A nanobody against a DUF5776 domain

The nanobody covers a surface built mostly from beta strands on a DUF5776 domain-containing protein from Intestinibacter. Valines, an isoleucine and a phenylalanine make much of this surface hydrophobic, while exposed backbone groups offer hydrogen bonds. All structures and binding effects described here are computed estimates that no experiment has tested.

Target sequence: MASKTEYLRIISDSVNIHSSADFNSSSVVGKVKKGDVFTIAQKIERTGTDMYKLKSGVYITASTKYVEVFER

Starting nanobody: QVQLAETGGGLVQPGGARTLSCAASESISGMLFTGWYRQAPGKPRELVAEISSVGKENYGDSLKGRFTISRDNAANTVNLQMNNLAPEDTALYYCNAKVLRPEGLYDYWGQGTQVTVSS

Modelled complex:
């Protein structure tokens, strides 16, 4: 059985995209909007809120207030 | 898919100035980074300047203070102001766009515009 690919969908109006696995404003490089979908490469466990590394190499919050995860 | 068209290259005297402009076929406000790279003969391609969709600017290490990147969302261009040009700035200058897609981060390149600094 082939491994399944995980995706996230943006469910809030706007979410920051980070160049590193932190929530510092200095690492923000863009914003994505409600309905956008991205392929997850890795979950990054952190003290506090976790992040997802996307296949593109950028980072986003793992908070379910902002994203929902699904598989295909 | 994304098309980038550079203008503004040419021959310039040492100490001179030049503005490069890059027009994009899609909205640059939706691109994660847009910017400029350069390649001189026999050297690797190097970052000159880039600007993120939120306005964060990054410059190549040897270029600080002489080059300024700016974005004109109404004209849909990314522009590079180059001042106090020297012979070591002679290179082919490429516009670059990095676009965030579901499956990855995609690079798009223009064909390049030559800047030649000579007396």
């Amino acid at each position: 059985m082939a491994s399944k690919t995980e995706y996230l969908r943006i469910i809030s109006d706007s979410v920051n995209i980070h160049s590193s696995a932190d929530f510092n404003s200095s690492s923000v490089v863009g914003k994505v909007k409600k309905g956008d979908v991205f392929t997850i490469a890795q979950k990054i466990e952190r003290t506090g809120t976790d992040m997802y590394k996307l296949k593109s190499g950028v980072y986003i919050t793992a908070s379910t207030k902002y994203v929902e995860v699904f598989e295909r | 898919q994304v098309q980038l068209a550079e203008t503004g290259g040419g021959l310039v005297q040492p100490g001179g100035a030049r503005t490069l402009s890059c027009a994009a076929s899609e909205s640059i406000s939706g691109m994660l980074f847009t910017g400029w790279y350069r390649q001189a003969p026999g050297k690797p391609r190097e970052l000159v300047a880039e600007i993120s969709s939120v306005g964060k600017e990054n410059y190549g290490d040897s270029l600080k203070g002489r080059f300024t990147i700016s974005r004109d969302n109404a004209a849909n261009t990314v522009n590079l102001q180059m001042n106090n040009l020297a012979p070591e700035d002679t290179a082919l200058y490429y516009c670059n766009a990095k676009v965030l897609r579901p499956e990855g981060l995609y690079d798009y390149w223009g064909q390049g515009t030559q800047v030649t600094v000579s007396s």

Numbering is sequential along each chain, without an antibody scheme. Initially, the nanobody's Leu32 and Phe33 in CDR1, and Ser52 and Val54 in CDR2, gather around target Val29. Its Ser53 and Lys56 hydrogen-bond to the backbone of target Val29 and Ser26, respectively. In CDR3, Leu100 rests against target Ile17 and Phe38, Pro102 meets target Val37 and Thr39, and Leu105 lies against target Ser56. Each step mutates the best nanobody so far, called the template, and is compared with it.

Step 1, p.Glu103Trp in CDR3, gives a predicted loss. Glutamate only grazes target Thr39 and Lys55, and tryptophan adds just a glancing contact with target Tyr7, while the nanobody's Pro102 loses its packing on target Val37. The ring probably disturbs the loop, and it removes a negative charge near a lysine. The template stays.

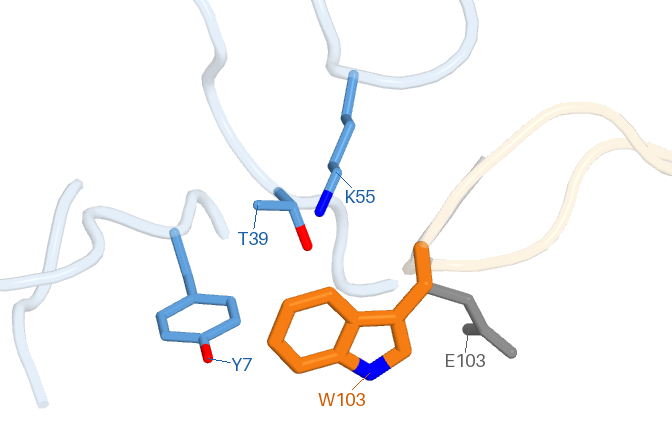
p.Glu103Trp near target Tyr7, Thr39 and Lys55, with the old side chain gray, the new one orange and target residues blue. Each close-up shows one of several predicted models, with close polar atoms joined by dashes; a bond that most other predictions lack is treated as absent in the text.

Step 2 combines p.Leu100Met and p.Glu103Tyr, for a large predicted loss. Methionine keeps leucine's contacts with target Ile17 and Phe38 and adds Val58, and tyrosine settles against target Tyr7. Yet the nanobody's Pro102 again leaves target Val37. Extra contacts need not mean a better fit, though neither mutation can be blamed alone. Both are dropped.

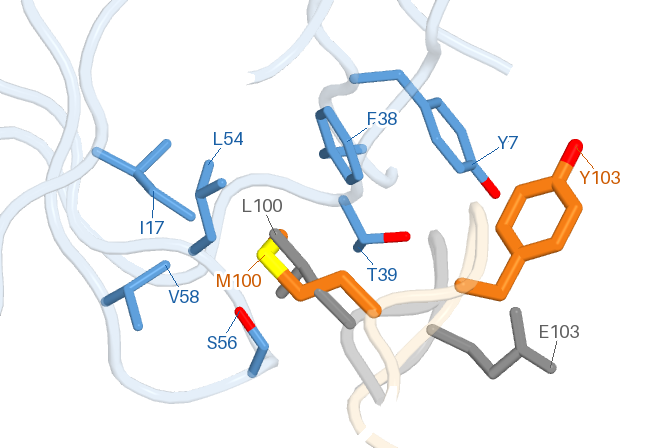
p.Leu100Met and p.Glu103Tyr with target residues including Tyr7, Ile17, Phe38 and Val58.

In step 3, p.Ser52Asn and p.Gly104Glu bring a large predicted loss. In the template, Ser52 sits against target Val29 and Gly104 skims target Ser56. The variant cannot be placed reliably on the target, so its contacts are unknown. Larger polar groups may crowd either site, and the pair is discarded.

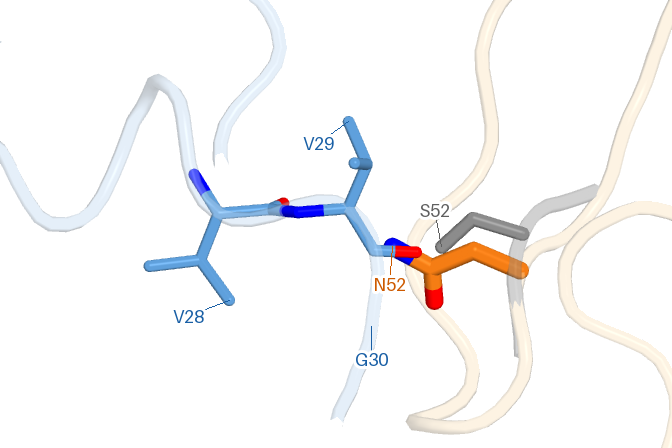
p.Ser52Asn beside target Val28, Val29 and Gly30.

Step 4, p.Ser52Ala with p.Gly104Ala, yields a predicted gain. Ala52 still packs on target Val29, and Ala104 remains at the fringe of target Ser56. Elsewhere, the nanobody's Leu32 reaches target Ile17 and its Ser53 adds a backbone-to-backbone hydrogen bond with target Val29, although its Leu105 leaves target Ser56. Alanine restricts a backbone more than glycine and may steady CDR3, but this step cannot separate the mutations. Both enter the template.

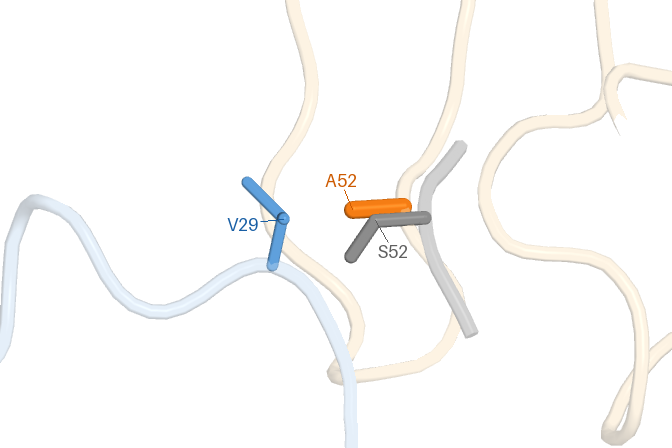
p.Ser52Ala beside target Val29.

Step 5 pairs p.Leu100Gly with p.Ala104Ile, and a large predicted loss follows, with no dependable binding arrangement. Glycine removes the side chain that covers target Ile17 and Phe38, while isoleucine adds branched bulk near target Ser56. A hydrophobic gap, crowding or both could be responsible. The template is unchanged.

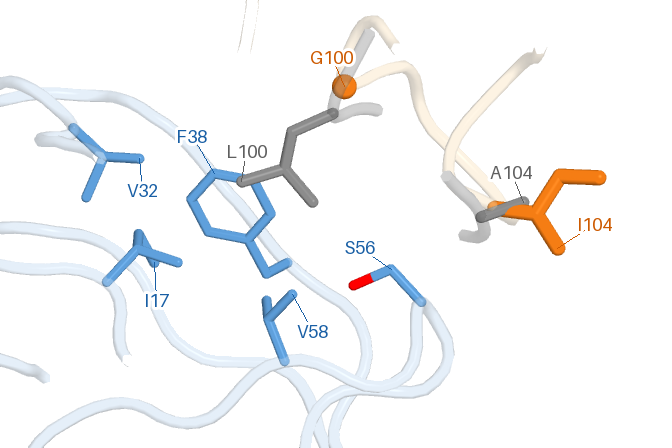
p.Leu100Gly and p.Ala104Ile, laid onto the template's pose, near target Ile17, Phe38, Ser56 and Val58.

With p.Ala52Lys and p.Ser53Gly, step 6 shows a large predicted loss. Lysine hardly meets target Val29, where alanine fits closely. Glycine keeps the backbone pairing with that valine but lacks serine's side-chain hydrogen bond to it. New packing of nanobody Leu32 on target Gly30, and of nanobody Glu103 on target Thr39, apparently cannot compensate for a looser grip in CDR2. Neither mutation is kept.

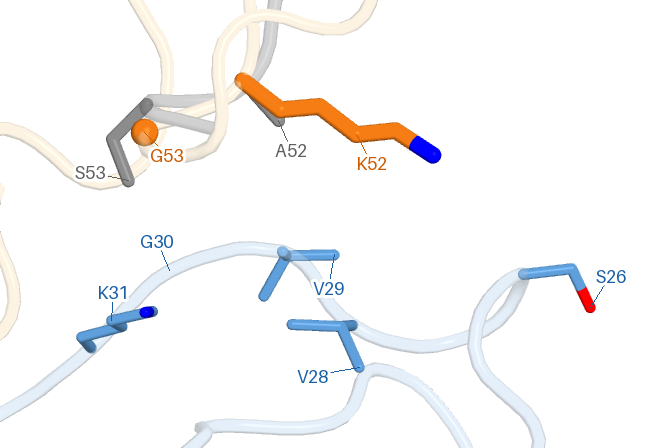
p.Ala52Lys and p.Ser53Gly along target Val28, Val29, Gly30 and Lys31.

Step 7 introduces p.Leu32Arg and p.Phe33Met in CDR1, at a large predicted loss. The original residues both lean on target Val29, and leucine also covers target Ile17. The variant's position on the target is uncertain. Placing a charge against these nonpolar side chains is plausibly costly, as may be trading a rigid ring for a flexible chain. The template stands.

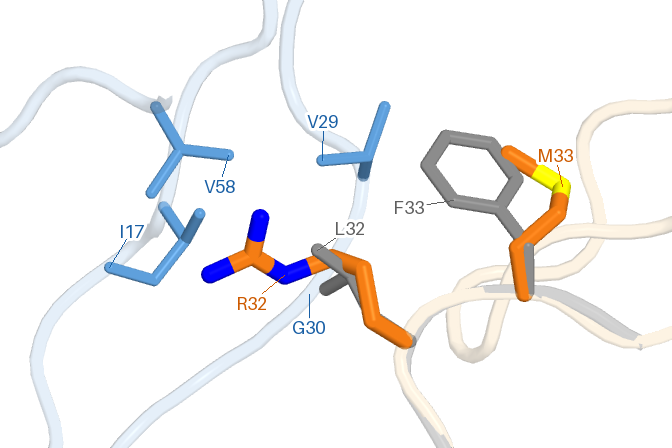
p.Leu32Arg and p.Phe33Met, laid onto the template's pose, near target Ile17, Val29, Gly30 and Val58.

Step 8, p.Arg101Thr in CDR3, produces a predicted gain. Arginine and threonine both merely brush target Phe38 and Ser56, so the contacts do not explain it. Threonine may favor a suitable loop shape, or shedding a positive charge may help near a lysine-rich target. Thr101 joins the template.

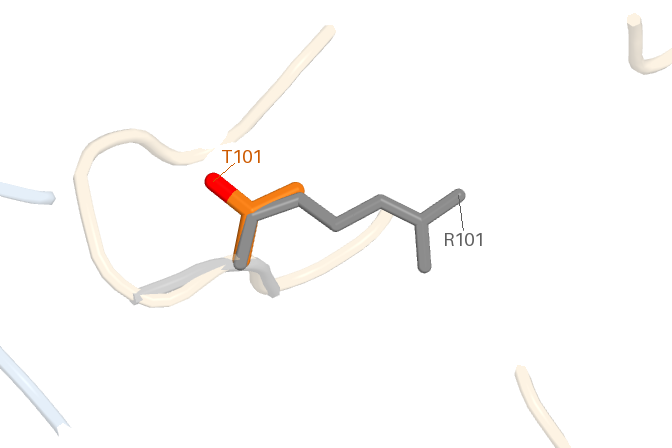
p.Arg101Thr, with no target residue close enough to be drawn.

For step 9, p.Leu32Tyr with p.Thr101Leu, the result is a large predicted loss. Tyrosine keeps target Val29 but exchanges Ile17 for Val58, while Leu101 stays as peripheral as threonine. Nanobody Glu103 gains packing on target Thr39. However, the template's Ser53 and Val54 both pair with the backbone of target Val29, and both bonds disappear, perhaps because the larger ring pushes CDR2 aside. The pair is rejected.

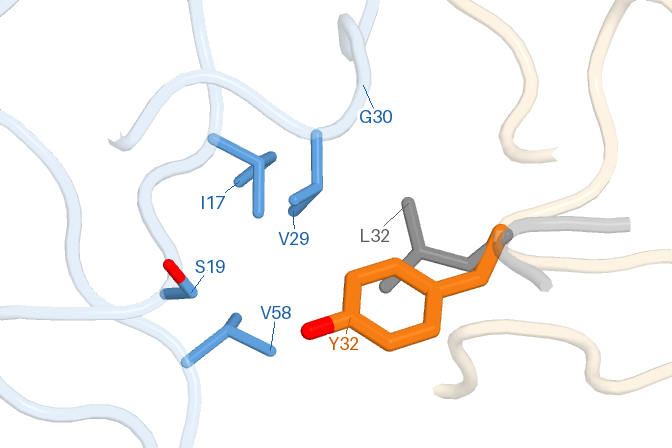
p.Leu32Tyr near target Ile17, Val29, Gly30 and Val58.

A pairing of p.Leu32Asp and p.Lys56Leu in step 10 gives a large predicted loss, and modeling finds no trustworthy complex. Aspartate puts a short, charged group where leucine covers target Ile17 and Val29, and the other mutation replaces a lysine resting on target Ser26. Burying a carboxylate is a likely penalty, though it is not tested alone. The template is retained.

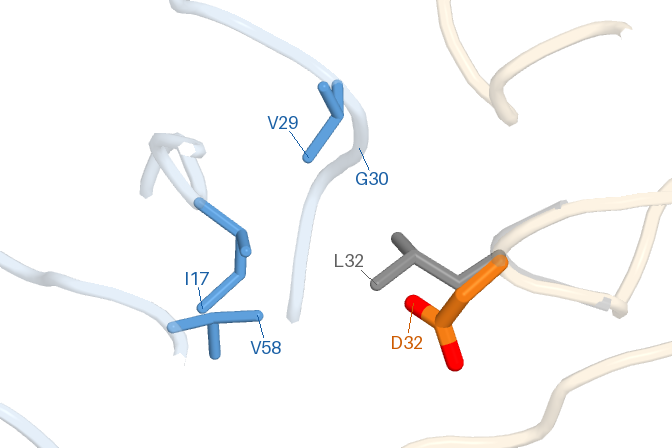
p.Leu32Asp, laid onto the template's pose, near target Ile17, Val29, Gly30 and Val58.

Step 11, p.Glu103Asp, leaves predicted binding about the same. By now the template's Glu103 hydrogen-bonds to target Thr39 and forms a salt bridge with target Lys55. The shorter aspartate keeps the hydrogen bond and still touches the lysine, without the bridge. An acidic group here seems to matter more than that exact pairing. Glu103 stays.

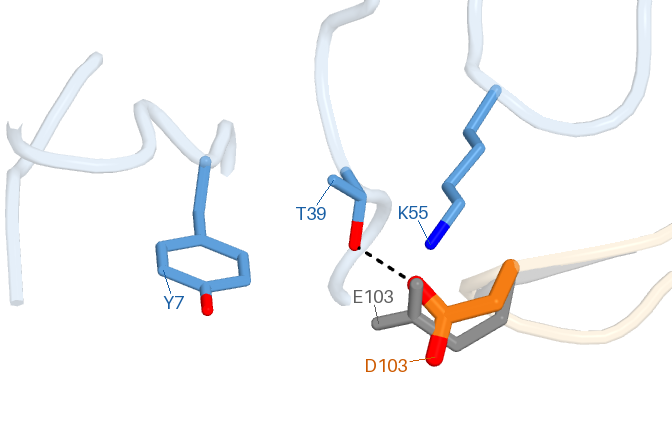
p.Glu103Asp near target Tyr7, Thr39 and Lys55.

In step 12, p.Phe33Val and p.Leu100Trp lead to a large predicted loss, again without a reliable placement. Valine shortens a side chain that reaches target Val29, and tryptophan enlarges the one against target Ile17 and Phe38. Both are hydrophobic, which suggests that size and shape matter too. Neither is adopted.

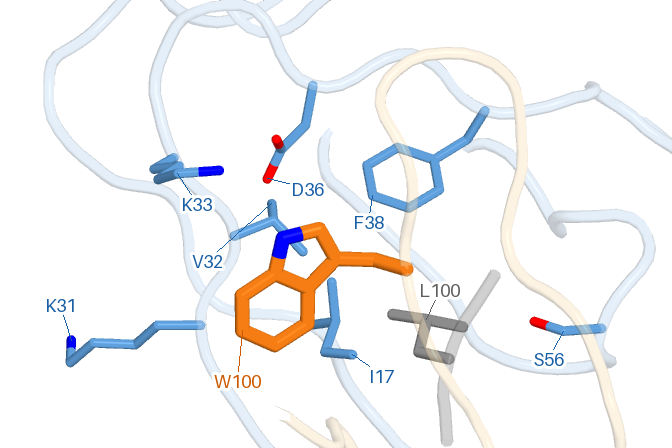
p.Leu100Trp with target residues including Ile17, Val32 and Phe38.

Step 13 makes p.Phe33Trp, with essentially no predicted change. Tryptophan packs on target Val29 as phenylalanine does, although the nanobody's Val54 loses its backbone bond to that residue. The position appears to accept a larger aromatic ring without profiting from it, and the template keeps Phe33.

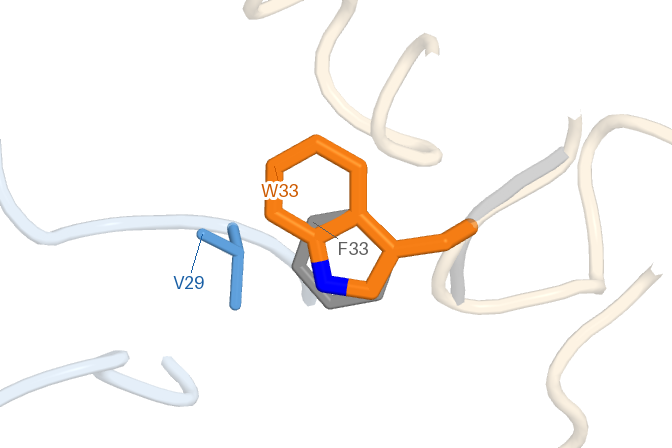
p.Phe33Trp beside target Val29.

Step 14, p.Val54Tyr with p.Lys56Thr in CDR2, registers a large predicted loss. Tyrosine preserves valine's packing on target Val28, Val29 and Gly30, keeps the backbone bond to Val29, and adds target Lys31. Threonine gives up lysine's contact with target Ser26 for a hydrogen bond to the backbone of target Val28. These contacts do not account for so large a setback. Both mutations are set aside.

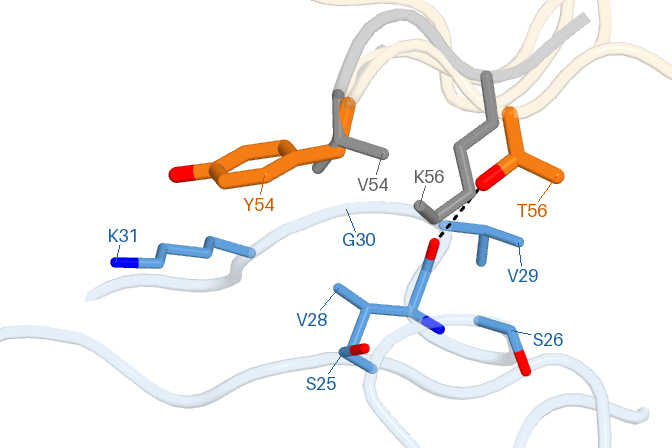
p.Val54Tyr and p.Lys56Thr with target residues including Ser26, Val28, Val29 and Lys31.

Step 15 brings p.Ser53Gln together with p.Pro102Gln, for a predicted gain. Gln53 keeps the backbone pairing with target Val29. In place of serine's side-chain bond there, it lies across target Gly30 and hydrogen-bonds to the backbone of target Lys31. Gln102 keeps proline's backbone pairing with target Thr39, drops a second bond to that residue, and packs on target Tyr7, Val37 and Phe38. Glutamine's length probably lets it cover more surface while the backbone stays anchored. The shares of the two mutations are unknown, and both enter the template.

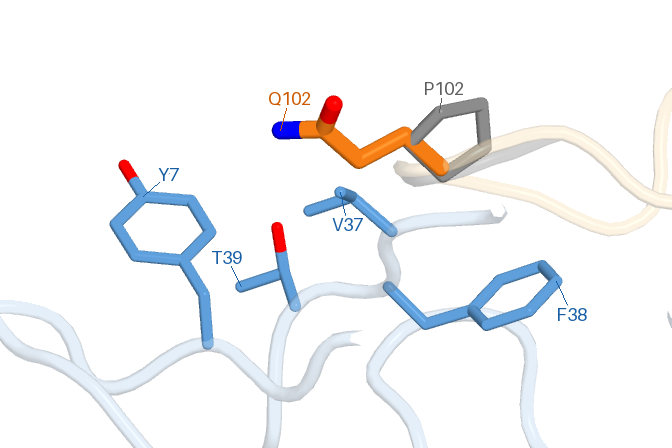
p.Pro102Gln with target Tyr7, Val37, Phe38 and Thr39.

Step 16, p.Ile28Val in CDR1, is about neutral for predicted binding. Neither side chain makes a lasting contact with the target, so removing one methyl group presumably changes little at the interface. Ile28 remains.

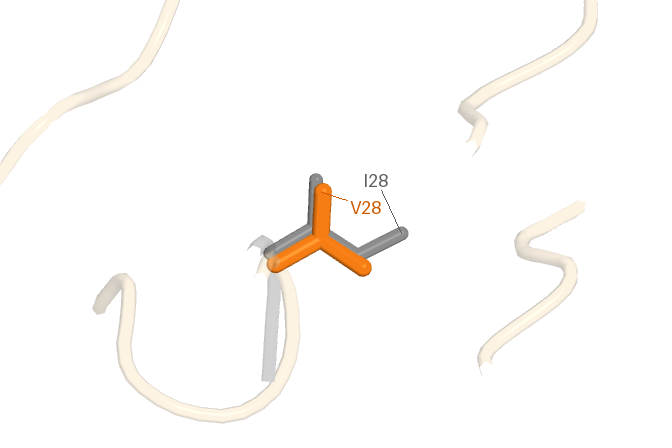
p.Ile28Val, with no target residue close enough to be drawn.

In step 17, p.Ala52Ser makes little predicted difference. Serine packs on target Val29 like alanine and adds a hydrogen bond to its backbone, while the nanobody's Val54 loses its own bond there. Either small residue seems to fit. This hints that Ala104 supplied the gain in step 4, although the background has since changed. The template keeps Ala52.

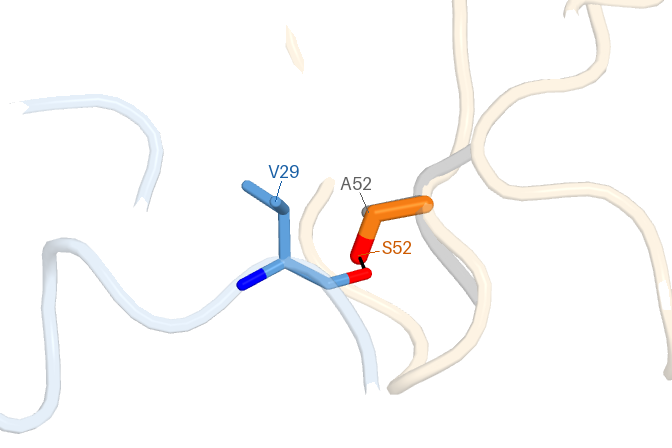
p.Ala52Ser beside target Val29.

The best design is the template from step 15, carrying p.Ser52Ala, p.Ser53Gln, p.Arg101Thr, p.Pro102Gln and p.Gly104Ala. It shows a large predicted gain over the start, and its interface is modeled with confidence.

Final nanobody: QVQLAETGGGLVQPGGARTLSCAASESISGMLFTGWYRQAPGKPRELVAEIAQVGKENYGDSLKGRFTISRDNAANTVNLQMNNLAPEDTALYYCNAKVLTQEALYDYWGQGTQVTVSS

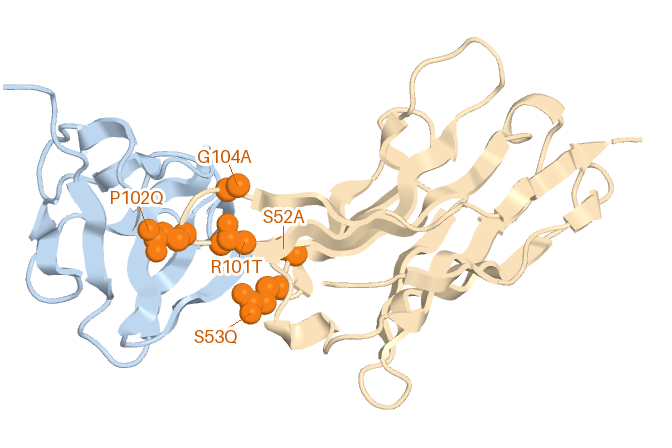
The whole final complex, with the target pale blue, the nanobody pale orange and side chains that differ from the start as orange spheres.

Around target Val29, the predictions favor close hydrophobic packing backed by backbone hydrogen bonds. On the nanobody, this means leucine at 32, also reaching target Ile17, an aromatic ring at 33, and alanine or serine at 52. Gln53 and Val54 pair with the target backbone, with the glutamine extending to target Lys31.

Around target Phe38 and Thr39, the predictions favor a CDR3 with leucine at 100, covering target Ile17, Phe38 and Val58, glutamine at 102, and an acidic residue at 103 near target Lys55. At the margin, they prefer threonine to arginine at 101 and support alanine at 104.

They disfavor aromatic rings at nanobody position 103. They also argue against charge or a bulky ring at 32, larger side chains at 52 and 104, and replacing Val54, Lys56 or Leu100, although these warnings rest on paired mutations and are less certain for any one position.